Target, macrophage migration inhibitory factor (MIF) from bacteria: MPFIMSRTNVKLPKNKELALKKRLGLAIANVPGKSEDVLMVGFQDNYPLYLRGQGDAPLAYIEVSIFGTEDHVGYDKLNFAITQAFYDVLGIQPDHLYIKYDDISSWGVQGQYIDRRDYL

Starting minibinder, 92 residues: MKLLKKELDPKKDKKLIKVIEKLLKKDSKMNGGKLSDFMKNIVAELITDNFIETLKEKGFSKEEMYEISKEVAKKALESAKENRKEIEKEQN

Modelled complex:
């Protein structure tokens, strides 16, 4: 159960938003057992961002929350695919992009609270 | 290879099996006795995560865990589809 939240200072027209949604759906499959079918994505465009005190270039900050094992199998492939997606679709350079990975131990799904620590 | 055939152990994984059974039962009730594709993927995810922990405990490399776990994820999804067919048969 992953969530990818993307914030960018670039305007995100609908066609590019849908292109990113598709690319993120492909990217999450690099993590074994994950797929677009369990993925939620969110976007926020025209969001004020500064990197090294500068905000004029295209920038993005991406948060990846994943419920599952902390072994991070496939995360290097996931990271490359996300970075490439934002370059291809929005022209955001790899050195203008930060991606955070949060390991989530508890998740609400189908009205059920699941905590990995209860069955580990 | 034998580890791939033991996706879940009834003794070792008893608590996880209970969580999965609860999810499948509730999903079936919410969908008129049918399992959703969404919940099949959730169950496959939980099984795969559990198997990755086992591979790590046995000292497999990250690349070995990646390759083996892709196969386990496939098998876990097939197992979830099989459980759906049994539930549908019992309710029809």
């Amino acid at each position: 159960m992953p969530f990818i939240m993307s914030r960018t200072n670039v305007k995100l027209p609908k066609n590019k938003e849908l292109a990113l949604k598709k690319r993120l759906g492909l990217a999450i499959a690099n993590v074994p057992g994950k797929s677009e079918d369990v993925l939620m994505v969110g976007f926020q465009d025209n969001y004020p961002l500064y990197l090294r005190g500068q905000g004029d270039a295209p920038l993005a900050y991406i948060e990846v929350s994943i419920f599952g094992t902390e072994d991070h199998v496939g995360y290097d492939k996931l990271n490359f695919a996300i970075t490439q997606a934002f370059y291809d679709v929005l022209g955001i350079q790899p050195d203008h992009l930060y991606i955070k990975y949060d390991d989530i131990s508890s998740w609400g799904v189908q009205g059920q609270y699941i905590d990995r620590r209860d069955y580990l | 290879m034998k580890l791939l055939k033991k996706e879940l152990d009834p003794k070792k994984d008893k608590k996880l099996i209970k969580v999965i059974e609860k999810l499948l039962k509730k999903d079936s009730k919410m969908n008129g006795g049918k399992l959703s594709d969404f919940m099949k993927n959730i169950v496959a995810e939980l099984i795969t995560d559990n198997f990755i922990e086992t591979l790590k405990e046995k000292g497999f490399s990250k690349e070995e865990m990646y390759e083996i776990s892709k196969e386990v994820a496939k098998k876990a999804l097939e197992s979830a589809k099989e459980n759906r067919k049994e539930i549908e048969k019992e309710q029809n």

The site combined the target's N-terminal M1, its loops around P32–V38 and G68–G74, helical K77, and the stretch from V109 to L120. Binder helix 2 lay against that last stretch, helix 3 crossed the target's M1 and both loops, and helix 4 covered the target's P32 and V73. All structures and effects here were predicted by a model rather than measured, and real binding may differ.

Design 1 combined M39N and K70L. Binder M39 had rested on target Q110, while binder K70 had touched target P32 and hydrogen-bonded to the A29 backbone. Were both adopted, the model predicted, the target would be held far more weakly. No reliable pose emerged. Lost packing or the lost hydrogen bond could have been responsible.

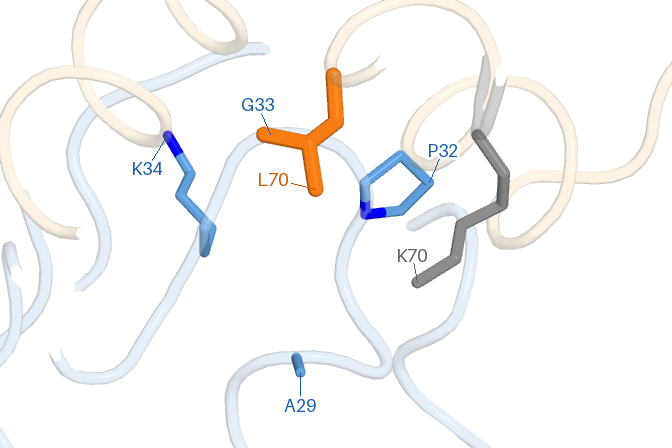
K70L overlaid on the earlier pose near target A29 and P32, with the old side chain gray, the new one orange and target residues blue. These views use one predicted model apiece and draw its polar contacts as dashes; the text counts only contacts that most of the models share.

Design 2 carried K26F, F38K and E53V. Binder K26 had touched target Q112, F38 had covered target V109, and E53 had bonded to target T69 and R116 while close to the like-charged D71. This variant's predicted binding was far weaker than that of the best design so far, the start. Its placement was uncertain, and the three edits could not be separated.

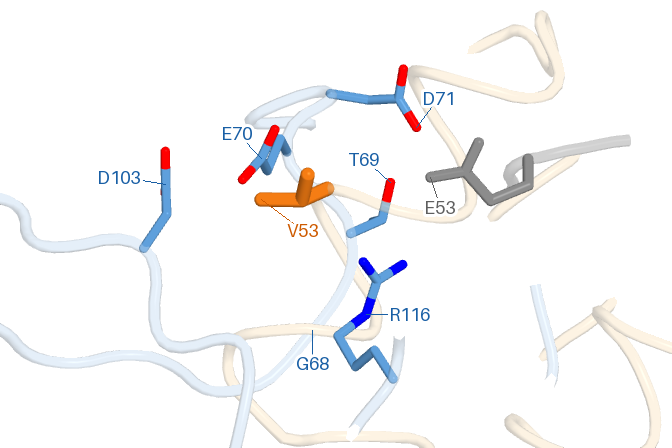
E53V overlaid on the earlier pose near target T69, D71 and R116.

Design 3 made K70M alone, replacing the lysine that met target A29 and P32. With it, the binder's modelled hold loosened sharply, leaving no dependable pose. Methionine cannot donate lysine's hydrogen bond to a backbone carbonyl, which may have been a needed anchor in this background.

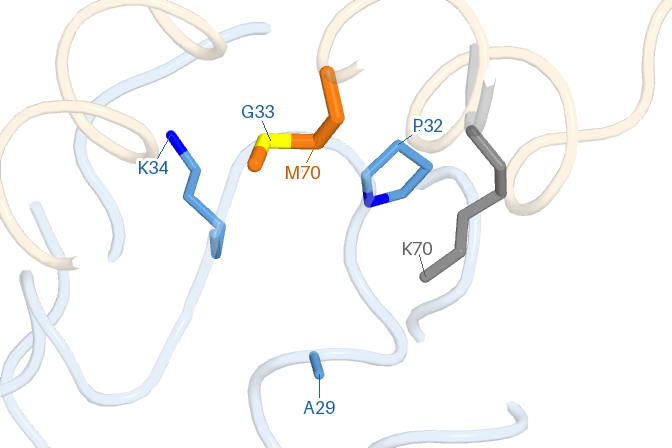
K70M overlaid on the earlier pose near target A29 and P32.

Design 4 made D27Q, where the aspartate had packed against target Q110 and hydrogen-bonded to it. If this edit were adopted, the target was expected to be held much more weakly. The model could not place the binder confidently. Glutamine also forms hydrogen bonds, so aspartate's shorter reach or its charge probably mattered.

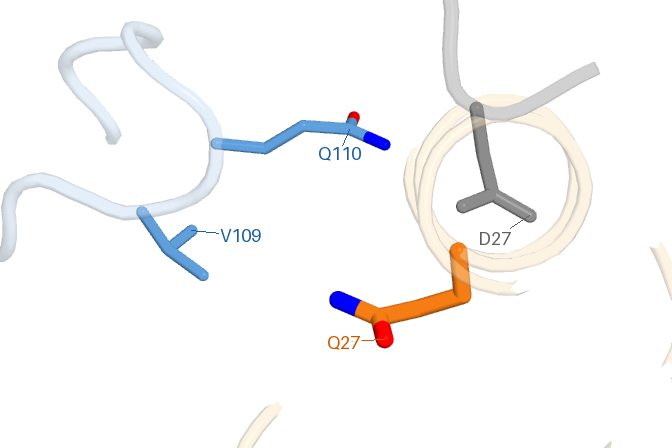
D27Q overlaid on the earlier pose beside target V109 and Q110.

Design 5 paired E53K with Y66R. Binder E53 had engaged target T69 and R116, and Y66 had spread over target P32, V73, G74 and K77. The pair's computed binding was on par with that of the start, which was retained. K53 touched target L120, and R66 hydrogen-bonded to target N30 but sat near positive K77. Binder K70 lost its contacts. The gains and losses may have roughly cancelled.

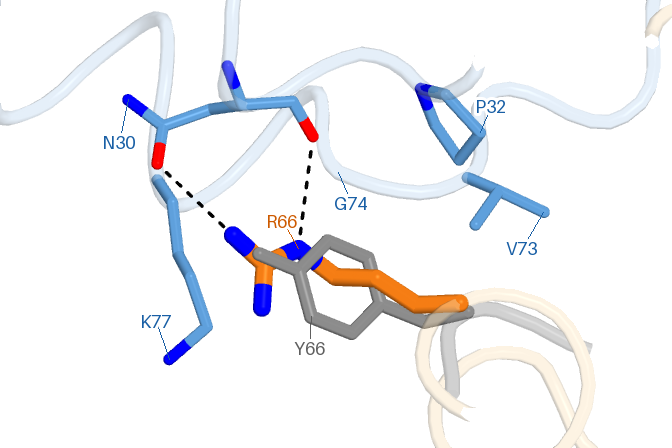
Y66R among target N30, P32, V73 and K77.

Design 6 made K56M, at a lysine salt-bridged to target D71. With K56M, the predicted hold loosened greatly, and no trustworthy pose remained. The likely cost was removing a positive partner for target D71 while the binder's negative E53 was still nearby.

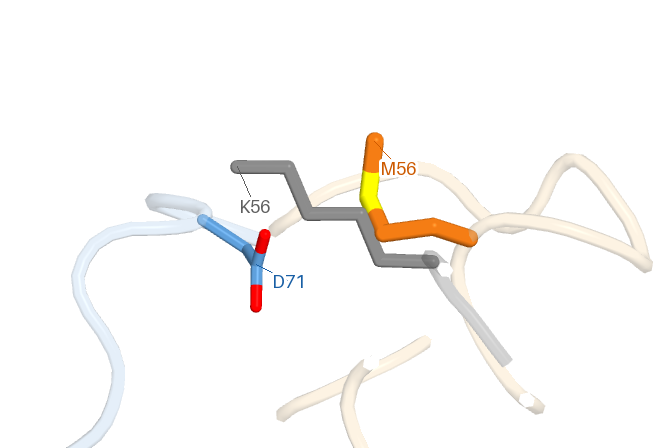
K56M overlaid on the earlier pose beside target D71.

Design 7 made K15M, where the lysine had leaned on target Y119. Should it be adopted, the prediction was that the target would be held more weakly. M15 still touched that tyrosine, so the local contacts did not explain the drop. Farther off, binder K70 lost target A29 and P32, perhaps through a shift in seating.

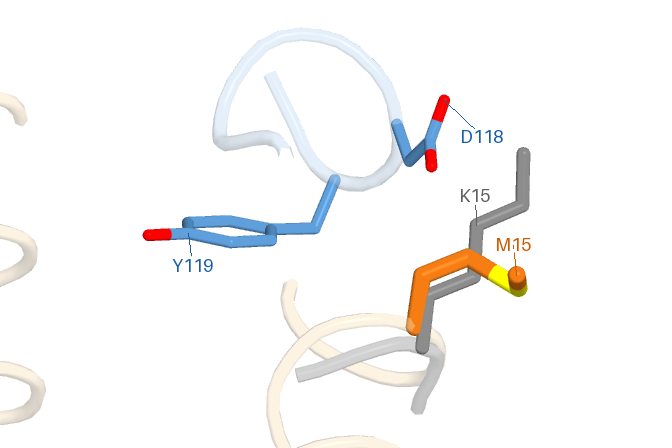
K15M beside target D118 and Y119.

Design 8 joined E45L and E63L. Binder E45 had hydrogen-bonded to the backbone of target M1 and paired with target K34, while E63 had paired with target K77. This variant's modelled binding was far weaker than the start's, and its pose was doubtful. Leucine could make none of those polar bonds, a plausible cause, though neither edit was tested alone.

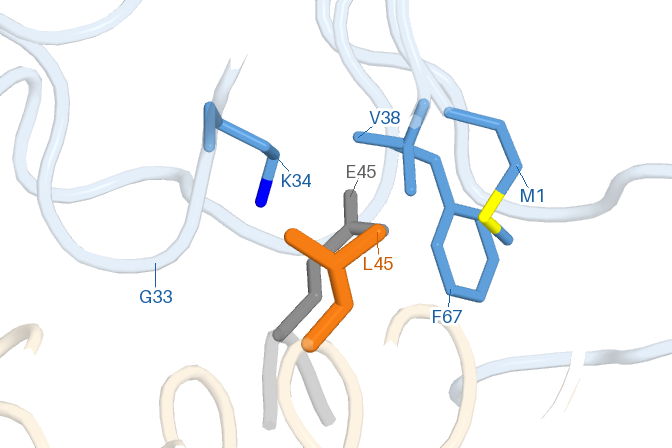
E45L near target M1, K34, V38 and F67.

Design 9 isolated K26F, at the lysine lying against target Q112. With this edit alone, the computed hold loosened drastically and no clear pose formed. A rigid aromatic ring probably suited this polar spot poorly, and it could have been enough to account for design 2.

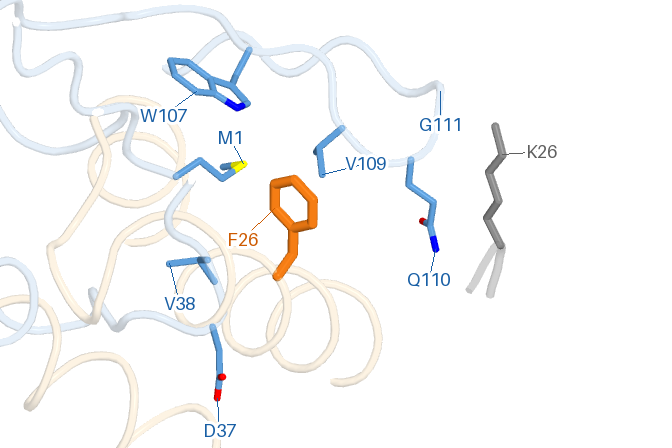
K26F overlaid on the earlier pose near target W107, V109 and Q110.

Design 10 made L23W, where leucine had nestled against target Q112 and I114. Were it adopted, the target was predicted to be held far more weakly. There was no reliable pose to inspect, but tryptophan may have been too bulky for the space that leucine filled.

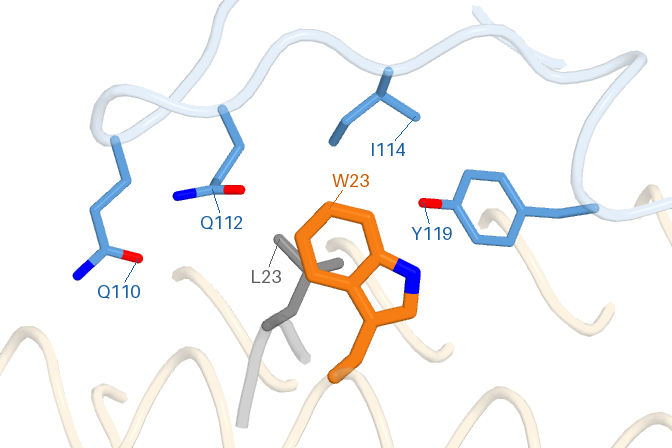
L23W near target Q112, I114 and Y119.

Design 11 combined N41F and S69T. Binder N41 had touched target D37, and S69 had touched target P32. Binding of this variant was computed to be much weaker than that of the start, with its placement unresolved. A hydrophobic ring beside an aspartate, or an extra methyl against the proline, could have been at fault.

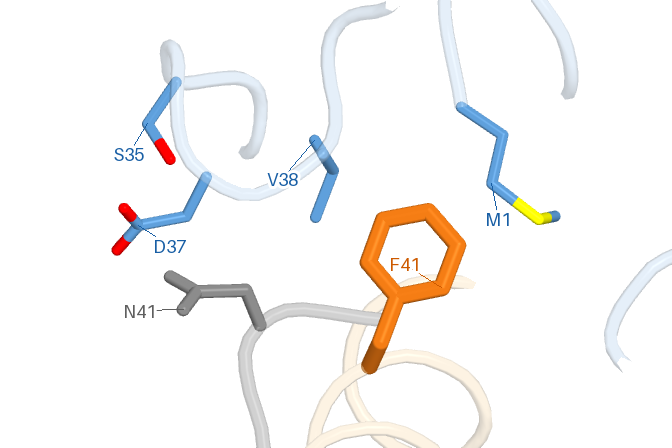
N41F near target S35, D37 and V38.

Design 12 made M65R, at a methionine resting on target V73. With M65R, the predicted hold tightened, and this became the best design so far. R65 kept that contact and added a salt bridge to target D71, probably the main gain, since arginine offers both a long stem for packing and a charged tip. Binder E53 no longer sat close to that aspartate, D49 reached target T69, and K70 lost its hydrogen bond to target A29.

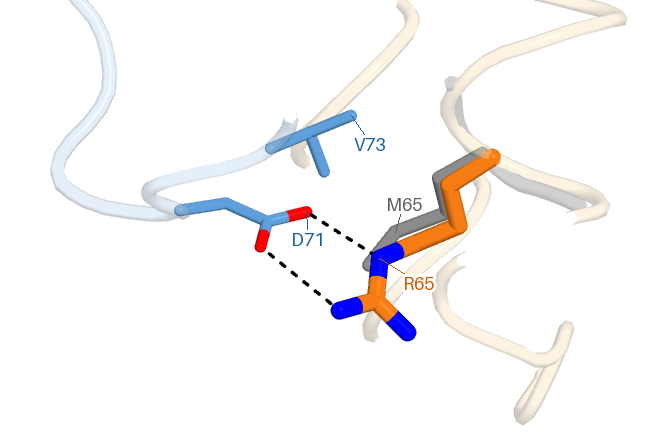
M65R beside target D71 and V73.

Design 13 added L16I and D49M to design 12. Binder L16 had touched target Y119, and D49 had paired with target K34 while lying against G68 and T69. If both were adopted, the target was expected to be held more weakly, so neither was kept. I16 retained its contact. M49 reached target F67 and R116 as well, but the salt bridge vanished, as did binder E53's hydrogen bond to target T69. Broader packing apparently did not repay the polar losses, although L16I may have contributed.

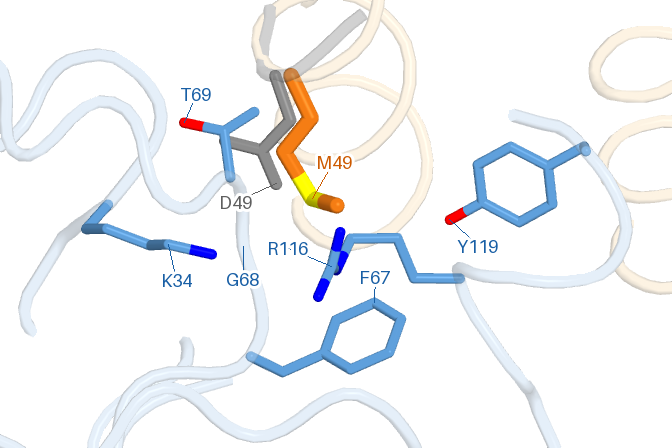
D49M among target K34, F67, T69 and R116.

Design 14 added E7F and K70M to design 12. Binder E7 had made no lasting target contact, and K70 by now only touched target P32. This variant's predicted binding was stronger than that of the best design so far, and both edits were carried forward. F7 found no steady partner and M70 stayed on the proline, so the contacts did not explain the gain. In contrast to design 3, the hydrogen bond to target A29 was already gone, which may have made the lysine dispensable.

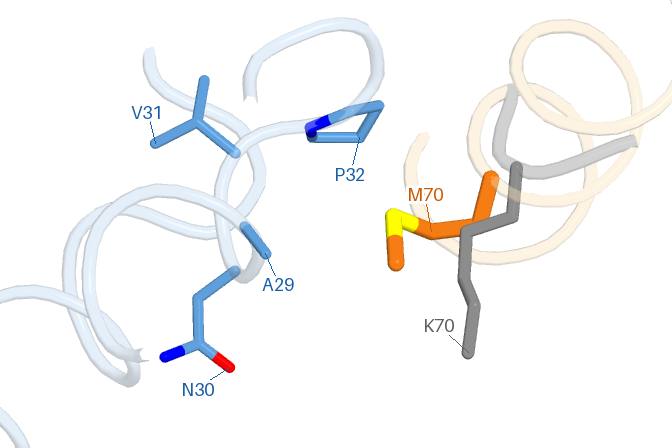
K70M near target A29, N30, V31 and P32.

Design 15 added K26Q, E53D and A80L to design 14. There, binder K26 had touched target Q112 and hydrogen-bonded to the Q110 backbone, E53 had bonded to target T69 and R116, and A80 had lacked a steady contact. With these edits, the modelled hold tightened, and all were kept. Q26 still met target Q112, D53 preserved both polar bonds, and L80 remained off the interface. Binder E45 regained a contact with target V38 that had lapsed in design 14. The shorter acid may have made the same bonds with less flexibility, but no single edit could be credited.

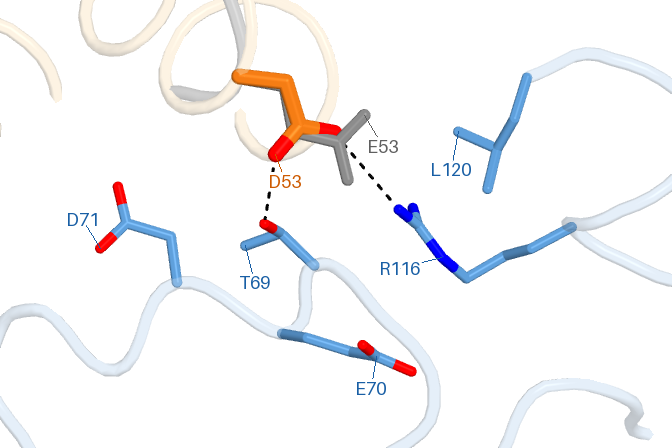
E53D near target T69, D71 and R116.

Design 16 applied K15L and R65M to design 15. Binder K15 had lain against target Y119, and R65 had paired with target D71. Were these adopted, the target would be held far more weakly, according to the model. L15 kept the tyrosine contact and M65 touched target V73, which binder K62 no longer reached. Target D71 paired with binder K56 instead but also lay near the like-charged D53. Designs 7 and 12 suggested that both edits could have cost something.

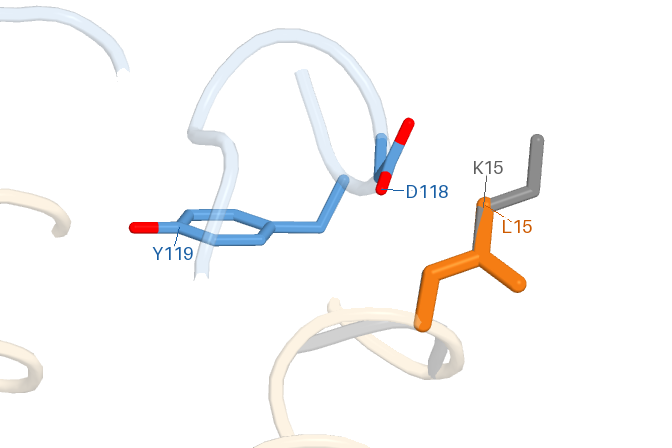
K15L beside target D118 and Y119.

The overall best was design 15, carrying E7F, K26Q, E53D, M65R, K70M and A80L, and it was predicted to bind far better than the start.

Its sequence: MKLLKKFLDPKKDKKLIKVIEKLLKQDSKMNGGKLSDFMKNIVAELITDNFIDTLKEKGFSKEERYEISMEVAKKALESLKENRKEIEKEQN

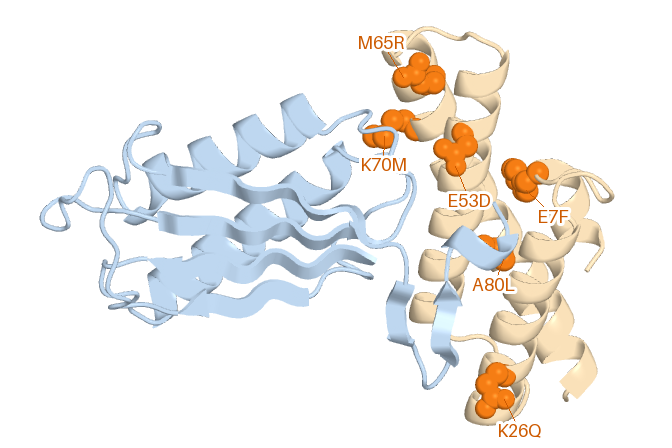
The whole final complex, with the target pale blue, the binder pale orange and side chains that differ from the start as orange spheres.

The predictions favored a binder that matched this target's charges. The clearest case was arginine at binder position 65, facing target D71, with K56 alongside. Acids were retained at binder 45 and 49 for target K34, and at 53 for target T69 and R116. Around these, binder L23 packed against target I114, F38 against target V109, I42 against target M1 and V38, and Y66 across target P32 and V73. On helix 2, the favored side chains were lysine at 15 for target Y119, a flexible polar residue at 26 for target Q112, and aspartate at 27 for target Q110.

The predictions argued against large aromatics at binder 23 and 26, and against trading a salt bridge or hydrogen bond for hydrophobic contact. Methionine at binder 70 was favored only in the company of R65 and F7, so an edit's predicted value depended on the design it entered.